A phenylalanine in a loop beside two short strands is the most distinctive residue of this site on the target, a right-handed beta helix domain-containing protein from Pseudomonadota. The binder is a 68-residue minibinder.

Target sequence: MSTPITAMAKEYAVLSAGGGGITVAGADMTPGMFSGIAWSDISFVDCVFGGDGNVALAAMSGCKFMNCRFTGPDHDFGVMTAVKFMDCSSQGRSVFCGRDGSSDVLFQNCSFNGGSAAPQSFRGIGCTGEVVFRNCTGSGEVLVGGTAMSLEGCRFSDMSFAIGRRAGRGAPLAATLVIDGCQGSGLWRMVEGRMKTSHIRNSRFGRIVNDGSECAA

Starting binder: MTKEEFFAKLNRGELTDAEVEAFVEAEGWEALPTPDIIISNDPDSENYSDPSKKVEYFQPEGVVYKKR

Here is the predicted structure of the unmutated complex.
Amino acid sequence: MSTPITAMAKEYAVLSAGGGGITVAGADMTPGMFSGIAWSDISFVDCVFGGDGNVALAAMSGCKFMNCRFTGPDHDFGVMTAVKFMDCSSQGRSVFCGRDGSSDVLFQNCSFNGGSAAPQSFRGIGCTGEVVFRNCTGSGEVLVGGTAMSLEGCRFSDMSFAIGRRAGRGAPLAATLVIDGCQGSGLWRMVEGRMKTSHIRNSRFGRIVNDGSECAA
Amino acid sequence: MTKEEFFAKLNRGELTDAEVEAFVEAEGWEALPTPDIIISNDPDSENYSDPSKKVEYFQPEGVVYKKR
Repeated sequence: MSTPITAMAKEYAVLSAGGGGITVAGADMTPGMFSGIAWSDISFVDCVFGGDGNVALAAMSGCKFMNCRFTGPDHDFGVMTAVKFMDCSSQGRSVFCGRDGSSDVLFQNCSFNGGSAAPQSFRGIGCTGEVVFRNCTGSGEVLVGGTAMSLEGCRFSDMSFAIGRRAGRGAPLAATLVIDGCQGSGLWRMVEGRMKTSHIRNSRFGRIVNDGSECAA
Repeated sequence: MTKEEFFAKLNRGELTDAEVEAFVEAEGWEALPTPDIIISNDPDSENYSDPSKKVEYFQPEGVVYKKR
């Protein structure tokens, strides 16, 4: 059972002003409107994010999402720094947008329930820091991109993910992908850029396709 | 067996050892000495993979096969 964020006056005022330093517990974020602001040092516990584009931040730093559900199709958290998603779940239409400059983003014990037409669960194109998925599970298509990406102990039956993104204009970016202790039986599609290395170890997989021709797009 | 049929059976865990061996021989796959994969765009790396070419792997029962 969750409470509309608009009925939680103190929390809503802090969130709407672009504040931080609070815990938001048991909130339904769906009726909230958050655009162009930043959130810092906020813990969301047992919250539901069911809106469509109602969260469109400029930045997010030091925030944690614990046992949250992302049921809406579009959640733009802006530039994410030191952000953790723990024990969260996403329905297949949810899109997590991390923007250029995002770093230190962790998904731990999360579930991504995508289908063949589902949008990406995370999109960190141009991310210059680390993005880690630890002990996550997923079905359907999950598209993840970044410049330093680790999947540790994950169980993804099918996934498409891009590695090796340009940090900026002109120069190729050295990028890394580590897949360690993961398993799945479907297709893992990887896209490589220039000057990058991928390590797949301690893992059980069905099929891997590494298609560098898609890096030019 | 077509490539599409093969990978569908792989995905369902329905391949026999004989089917794997026949496909590997017919389509030119090599068994790797370890199940770990390293892919690098550094042309001086022993694990270099030409980024203009598709590289494929599959793993039916712990052995990783790479397309030649």

All structures and outcomes here are computed from models of the interface, not measured. The phenylalanine is the target's Phe205, and the starting binder pairs one strand with the target's Ser198 and Ile200 and another with its Ile208. Every replacement is made in the binder, on the baseline, meaning the best design so far.

## Trial 1: Y57E

With Y57E, predicted binding gets much worse. In the baseline, the binder's Tyr57 lies in its second strand, against the target's Phe205 and Ile208, and shares a backbone hydrogen bond with Ile208. The variant cannot be placed reliably on the target. Glutamate probably fails by bringing a charge to a hydrophobic patch that the ring used to cover.

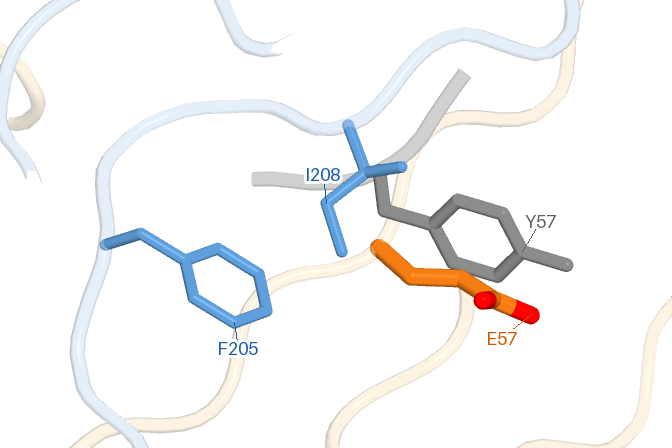
Y57E near the target's Phe205 and Ile208, with the old side chain gray, the new one orange and target residues blue. Here and below, any dashes link polar atoms that lie close in one sampled model; only those that persist from model to model count as bonds in the text.

## Trial 2: K54R and Y57V

K54R with Y57V likely disfavors complex formation. The binder's Val57 keeps the tyrosine's contacts, and its Phe58 now meets the target's Arg207. In the preceding loop, Lys54 rested on the target's Val209 and Asp211, whereas arginine leaves Asp211 and approaches the positive Arg207. Charge repulsion, the smaller side chain at 57, or both could be responsible.

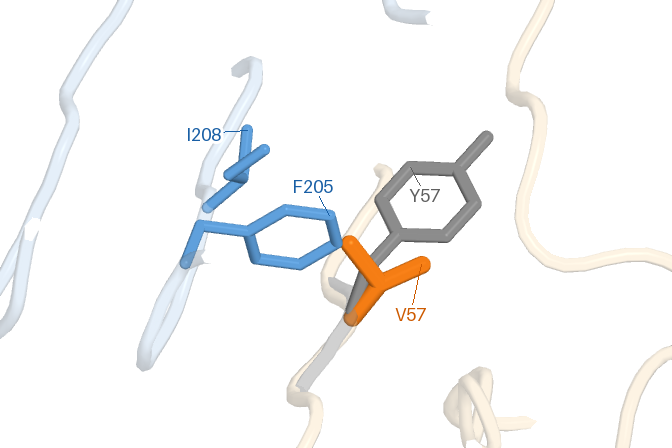
Y57V beside the target's Phe205 and Ile208.

## Trial 3: F7K

For F7K, the prediction is strongly unfavorable. Phe7, in the binder's first helix, lies against the target's Arg207, and lysine puts a like charge there instead. The helix also loses its contacts with the target's Gly206 and Gly186, despite new hydrogen bonds elsewhere. An aromatic ring suits an arginine neighbor, so repulsion plausibly loosens the helix from the site.

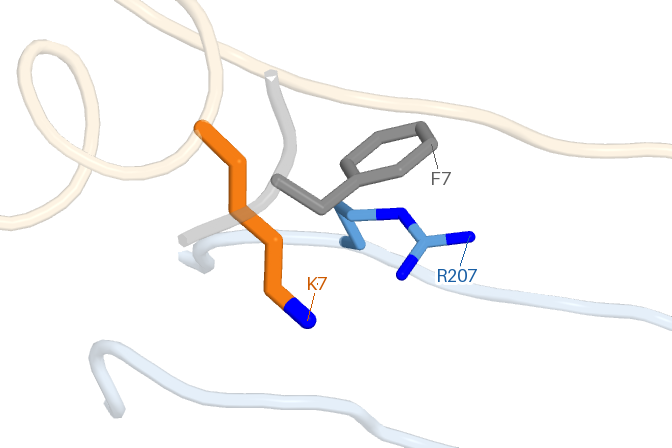
F7K next to the target's Arg207.

## Trial 4: S40H and V64M

S40H with V64M is expected to weaken binding greatly. Ser40, in the binder's first strand, hydrogen-bonds to the target's Thr197, while Val64, in a loop, touches the target's Phe205. No dependable complex emerges for the variant. Both new side chains are larger and may crowd the interface, but their effects cannot be separated.

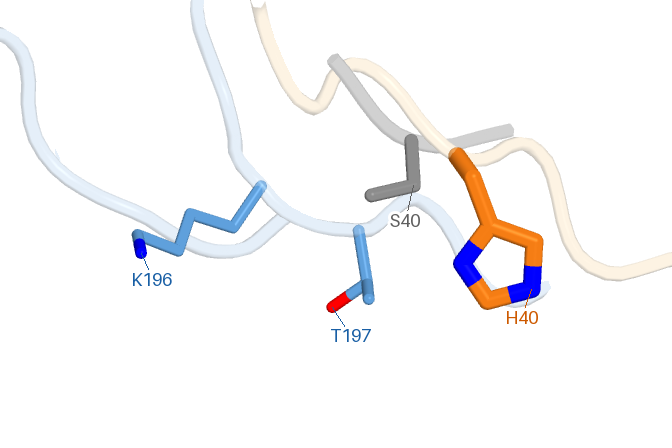
S40H near the target's Lys196 and Thr197.

## Trial 5: V64L

When it comes to V64L alone, modelled binding gets far worse. Leucine still touches the target's Phe205, but the binder's Tyr57 loses its packing against the target's Ile208. The longer side chain may disturb this hydrophobic cluster, although one lost contact hardly explains so large a drop.

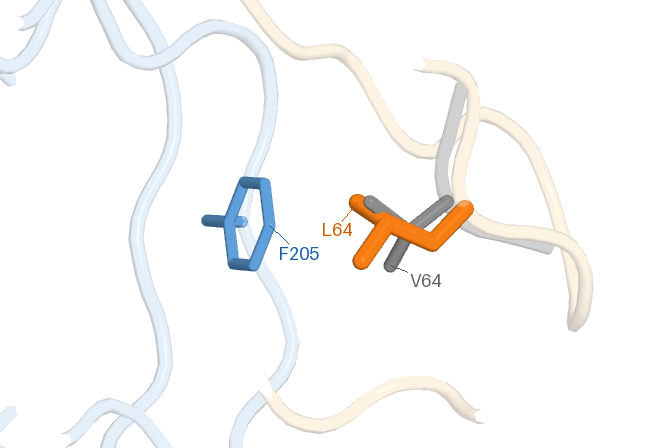
V64L against the target's Phe205.

## Trial 6: I37T and S40R

I37T with S40R likely disfavors complex formation strongly. Ile37, in the binder's first strand, pairs its backbone with the target's Ile200 and nestles against Ile200 and Phe205. The variant has no trustworthy binding position. Threonine makes a hydrophobic contact more polar, and arginine adds bulk and charge where Ser40 bonded to the target's Thr197, so either could be at fault.

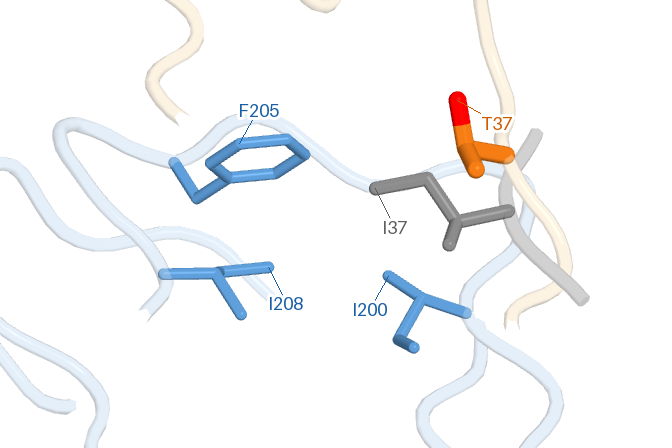
I37T near the target's Ile200, Phe205 and Ile208, with the variant laid onto the baseline's pose.

## Trial 7: L10I

L10I comes out as unfavorable in the prediction. Leu10, in the binder's first helix, rests on the target's Gly206, but isoleucine makes no lasting contact. The binder's Asn11 also loses its hydrogen bond to the target's Gly186, while Gln59 gains one to the target's Ser203. Isoleucine branches closer to the backbone and may not reach the glycine as leucine does.

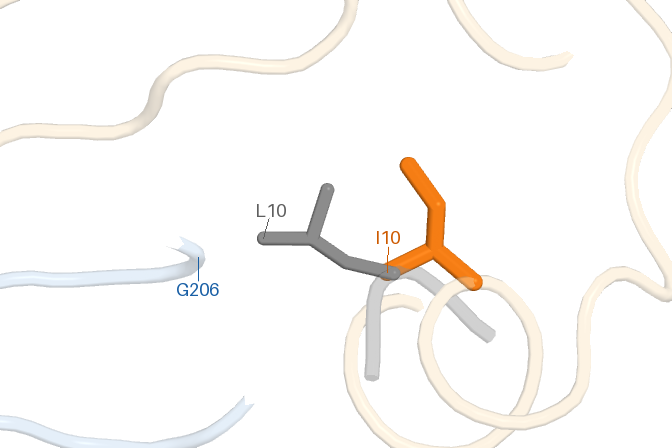
L10I near the target's Gly206.

## Trial 8: I37L and I39N

I37L with I39N is expected to weaken binding sharply. The binder's Ile37 and Ile39 paired with the target's Ile200 and Ser198, and Ile39 lay against its Glu192 and Asn210. The variant docks differently: Leu37 only grazes the target's Ile208 and Val209, while Asn39 hydrogen-bonds to the backbone of Phe205, Gly206 and Ile208. Losing two beta-branched, strand-favoring residues may undermine the original pairing.

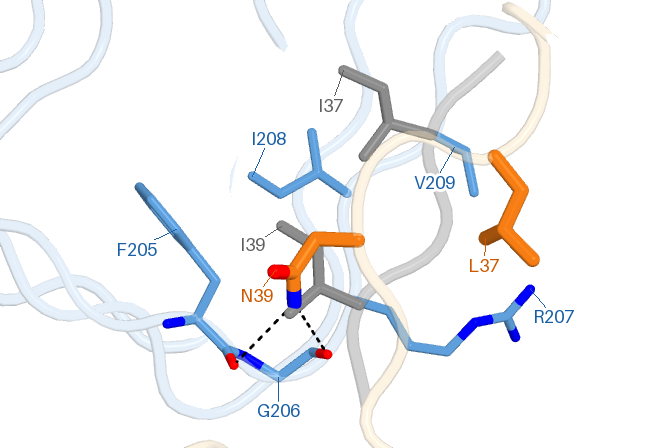
I37L and I39N by the target's Phe205 to Val209, with the old binder laid onto the new pose.

## Trial 9: P35T and D36E

With P35T and D36E, predicted binding gets better. Both sit in the loop before the binder's first strand, and residue 35 only brushes the target's Ile200 either way. Asp36 touched the target's Arg201 and hydrogen-bonded to the backbone of Asn202. Glu36 keeps Arg201 but exchanges Asn202 for packing and a hydrogen bond with His199. The binder's Pro51 loses a backbone bond to the target's Ser213.

Glutamate's extra reach is a plausible cause, though removing the proline may also matter. Both replacements enter the baseline.

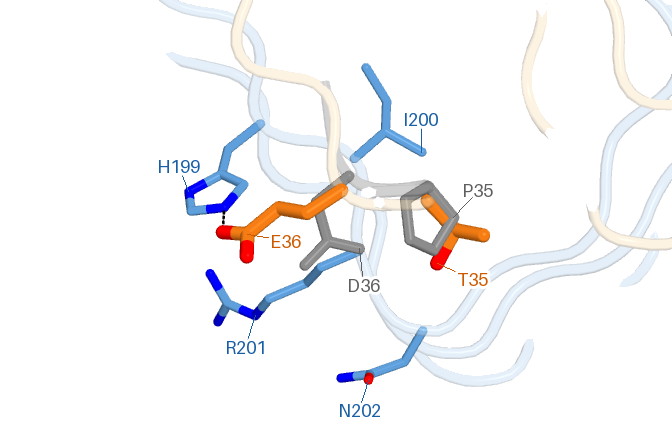
P35T and D36E beside the target's His199, Ile200, Arg201 and Asn202.

## Trial 10: Y57A

Y57A likely disfavors complex formation by a wide margin. Alanine preserves the backbone bond to the target's Ile208 but gives up the packing on Phe205 and Ile208. The binder's Ile37 also loses its packing on the target's Ile200, while Phe58 meets the target's Arg207. As with glutamate and valine, the result suggests that this patch needs a large, mostly hydrophobic side chain.

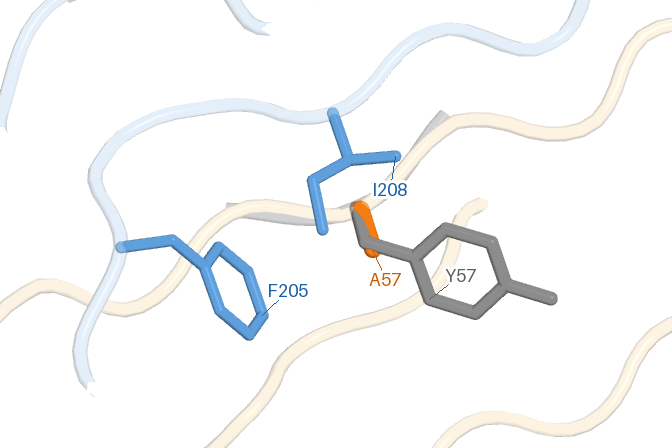
Y57A beside the target's Phe205 and Ile208.

## Trial 11: N41H and K54R

The prediction for N41H with K54R is very unfavorable. Asn41, just past the binder's first strand, touches the target's Gly193 and hydrogen-bonds to Asn210 and the backbone of Met195 and Lys196. Histidine keeps the bonds to Asn210 and Lys196 but loses the one to Met195. Arg54 adds a salt bridge with the target's Asp211 and a hydrogen bond to Ser213.

The binder shifts, however, and its Ile39 and Ser40 lose contacts with the target's Asn210 and Lys196, respectively. That disruption may outweigh the gains, though neither replacement can be singled out.

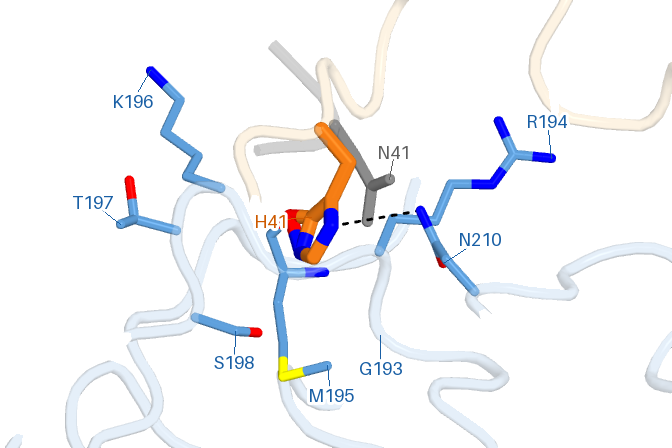
N41H among the target's Gly193 to Ser198 and Asn210.

## Trial 12: I38G

I38G is expected to weaken binding substantially. The binder's Ile38 lies against the target's His199, whereas glycine just skims Ser198. The binder's Asn41 also loses its backbone bond to the target's Lys196, although Ile39 gains a bond to Ser198. Glycine removes a packing surface and probably makes the first strand too flexible.

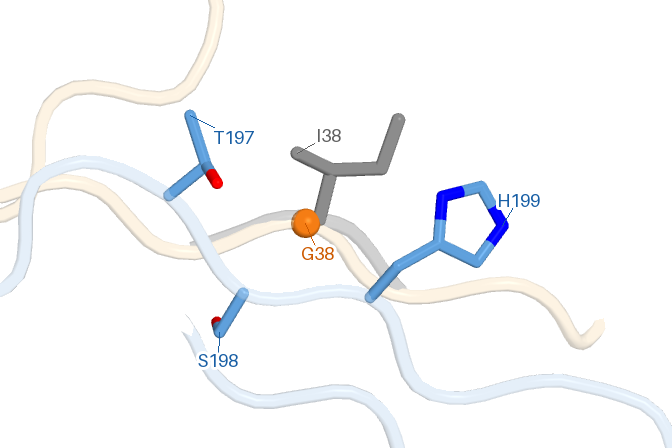
I38G near the target's Thr197, Ser198 and His199.

## Trial 13: N41V

As for N41V, modelled binding gets worse. Valine retains the backbone bond to the target's Lys196 and touches Gly212, but cannot make asparagine's side-chain bonds to Met195 and Asn210. The binder shifts, gaining contacts with the target's Arg194 and Gly193 while its Ser40 loses the bond to Lys196. Both this result and the histidine variant fit a preference for a compact polar side chain.

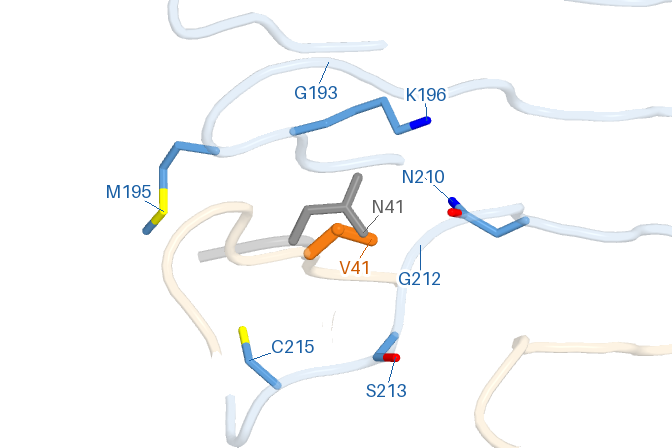
N41V near the target's Gly193, Met195, Lys196, Asn210 and Gly212.

## Trial 14: V55T

V55T likely favors complex formation. Residue 55, just before the binder's second strand, shares a backbone hydrogen bond with the target's Asn210 both before and after, so the contacts do not explain the gain. Threonine keeps valine's branched shape, and its hydroxyl may be more comfortable in water. V55T joins the baseline.

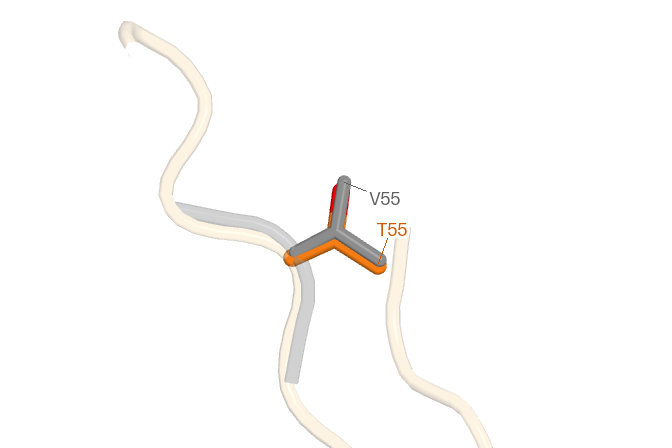
V55T, with no target residue close enough to be drawn.

## Trial 15: P51I

P51I is predicted to be unfavorable. The binder's Pro51, in the loop between its strands, touches the target's Gly193 and shares a backbone bond with Gly212. Isoleucine touches both glycines but lacks that bond, and the binder's Ser49 loses a backbone hydrogen bond to the target's Asn210. Proline's rigidity may hold the loop in shape for these bonds.

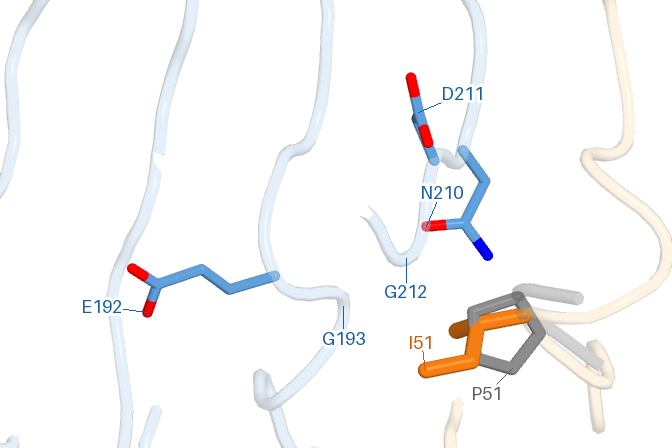
P51I near the target's Gly193, Asn210 and Gly212.

## The final design

The best design carries P35T, D36E and V55T. Its interface is modelled with confidence, and it is predicted to bind far better than the starting binder.

Final binder: MTKEEFFAKLNRGELTDAEVEAFVEAEGWEALPTTEIIISNDPDSENYSDPSKKTEYFQPEGVVYKKR

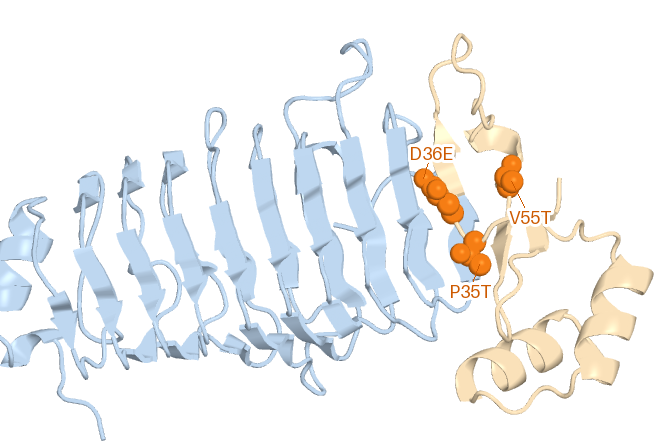
The final complex, with the target pale blue, the binder pale orange and the side chains that differ from the start as orange spheres.

## What the target wants

The predictions favor a binder that pairs backbones with the target along Ser198 to Ile200 and Ile208 to Asn210, and covers its Phe205 with hydrophobic side chains. That means an aromatic ring at binder position 57, valine at 64 and isoleucines at 37 to 39. On the helix, they favor Phe7 against the target's Arg207 and Leu10 against its Gly206.

Around this core, the preferred binder has a small Ser40, a hydrogen-bonding Asn41, a rigid Pro51 and a threonine at 55. Glu36, tested only together with Thr35, reaches the target's His199.

The models argue against added positive charge near the target's Arg207, a small or charged residue at binder position 57, and glycine in the first strand. Even conservative hydrophobic replacements at 10 and 64 are predicted to weaken binding, so shape appears to matter as much as chemistry.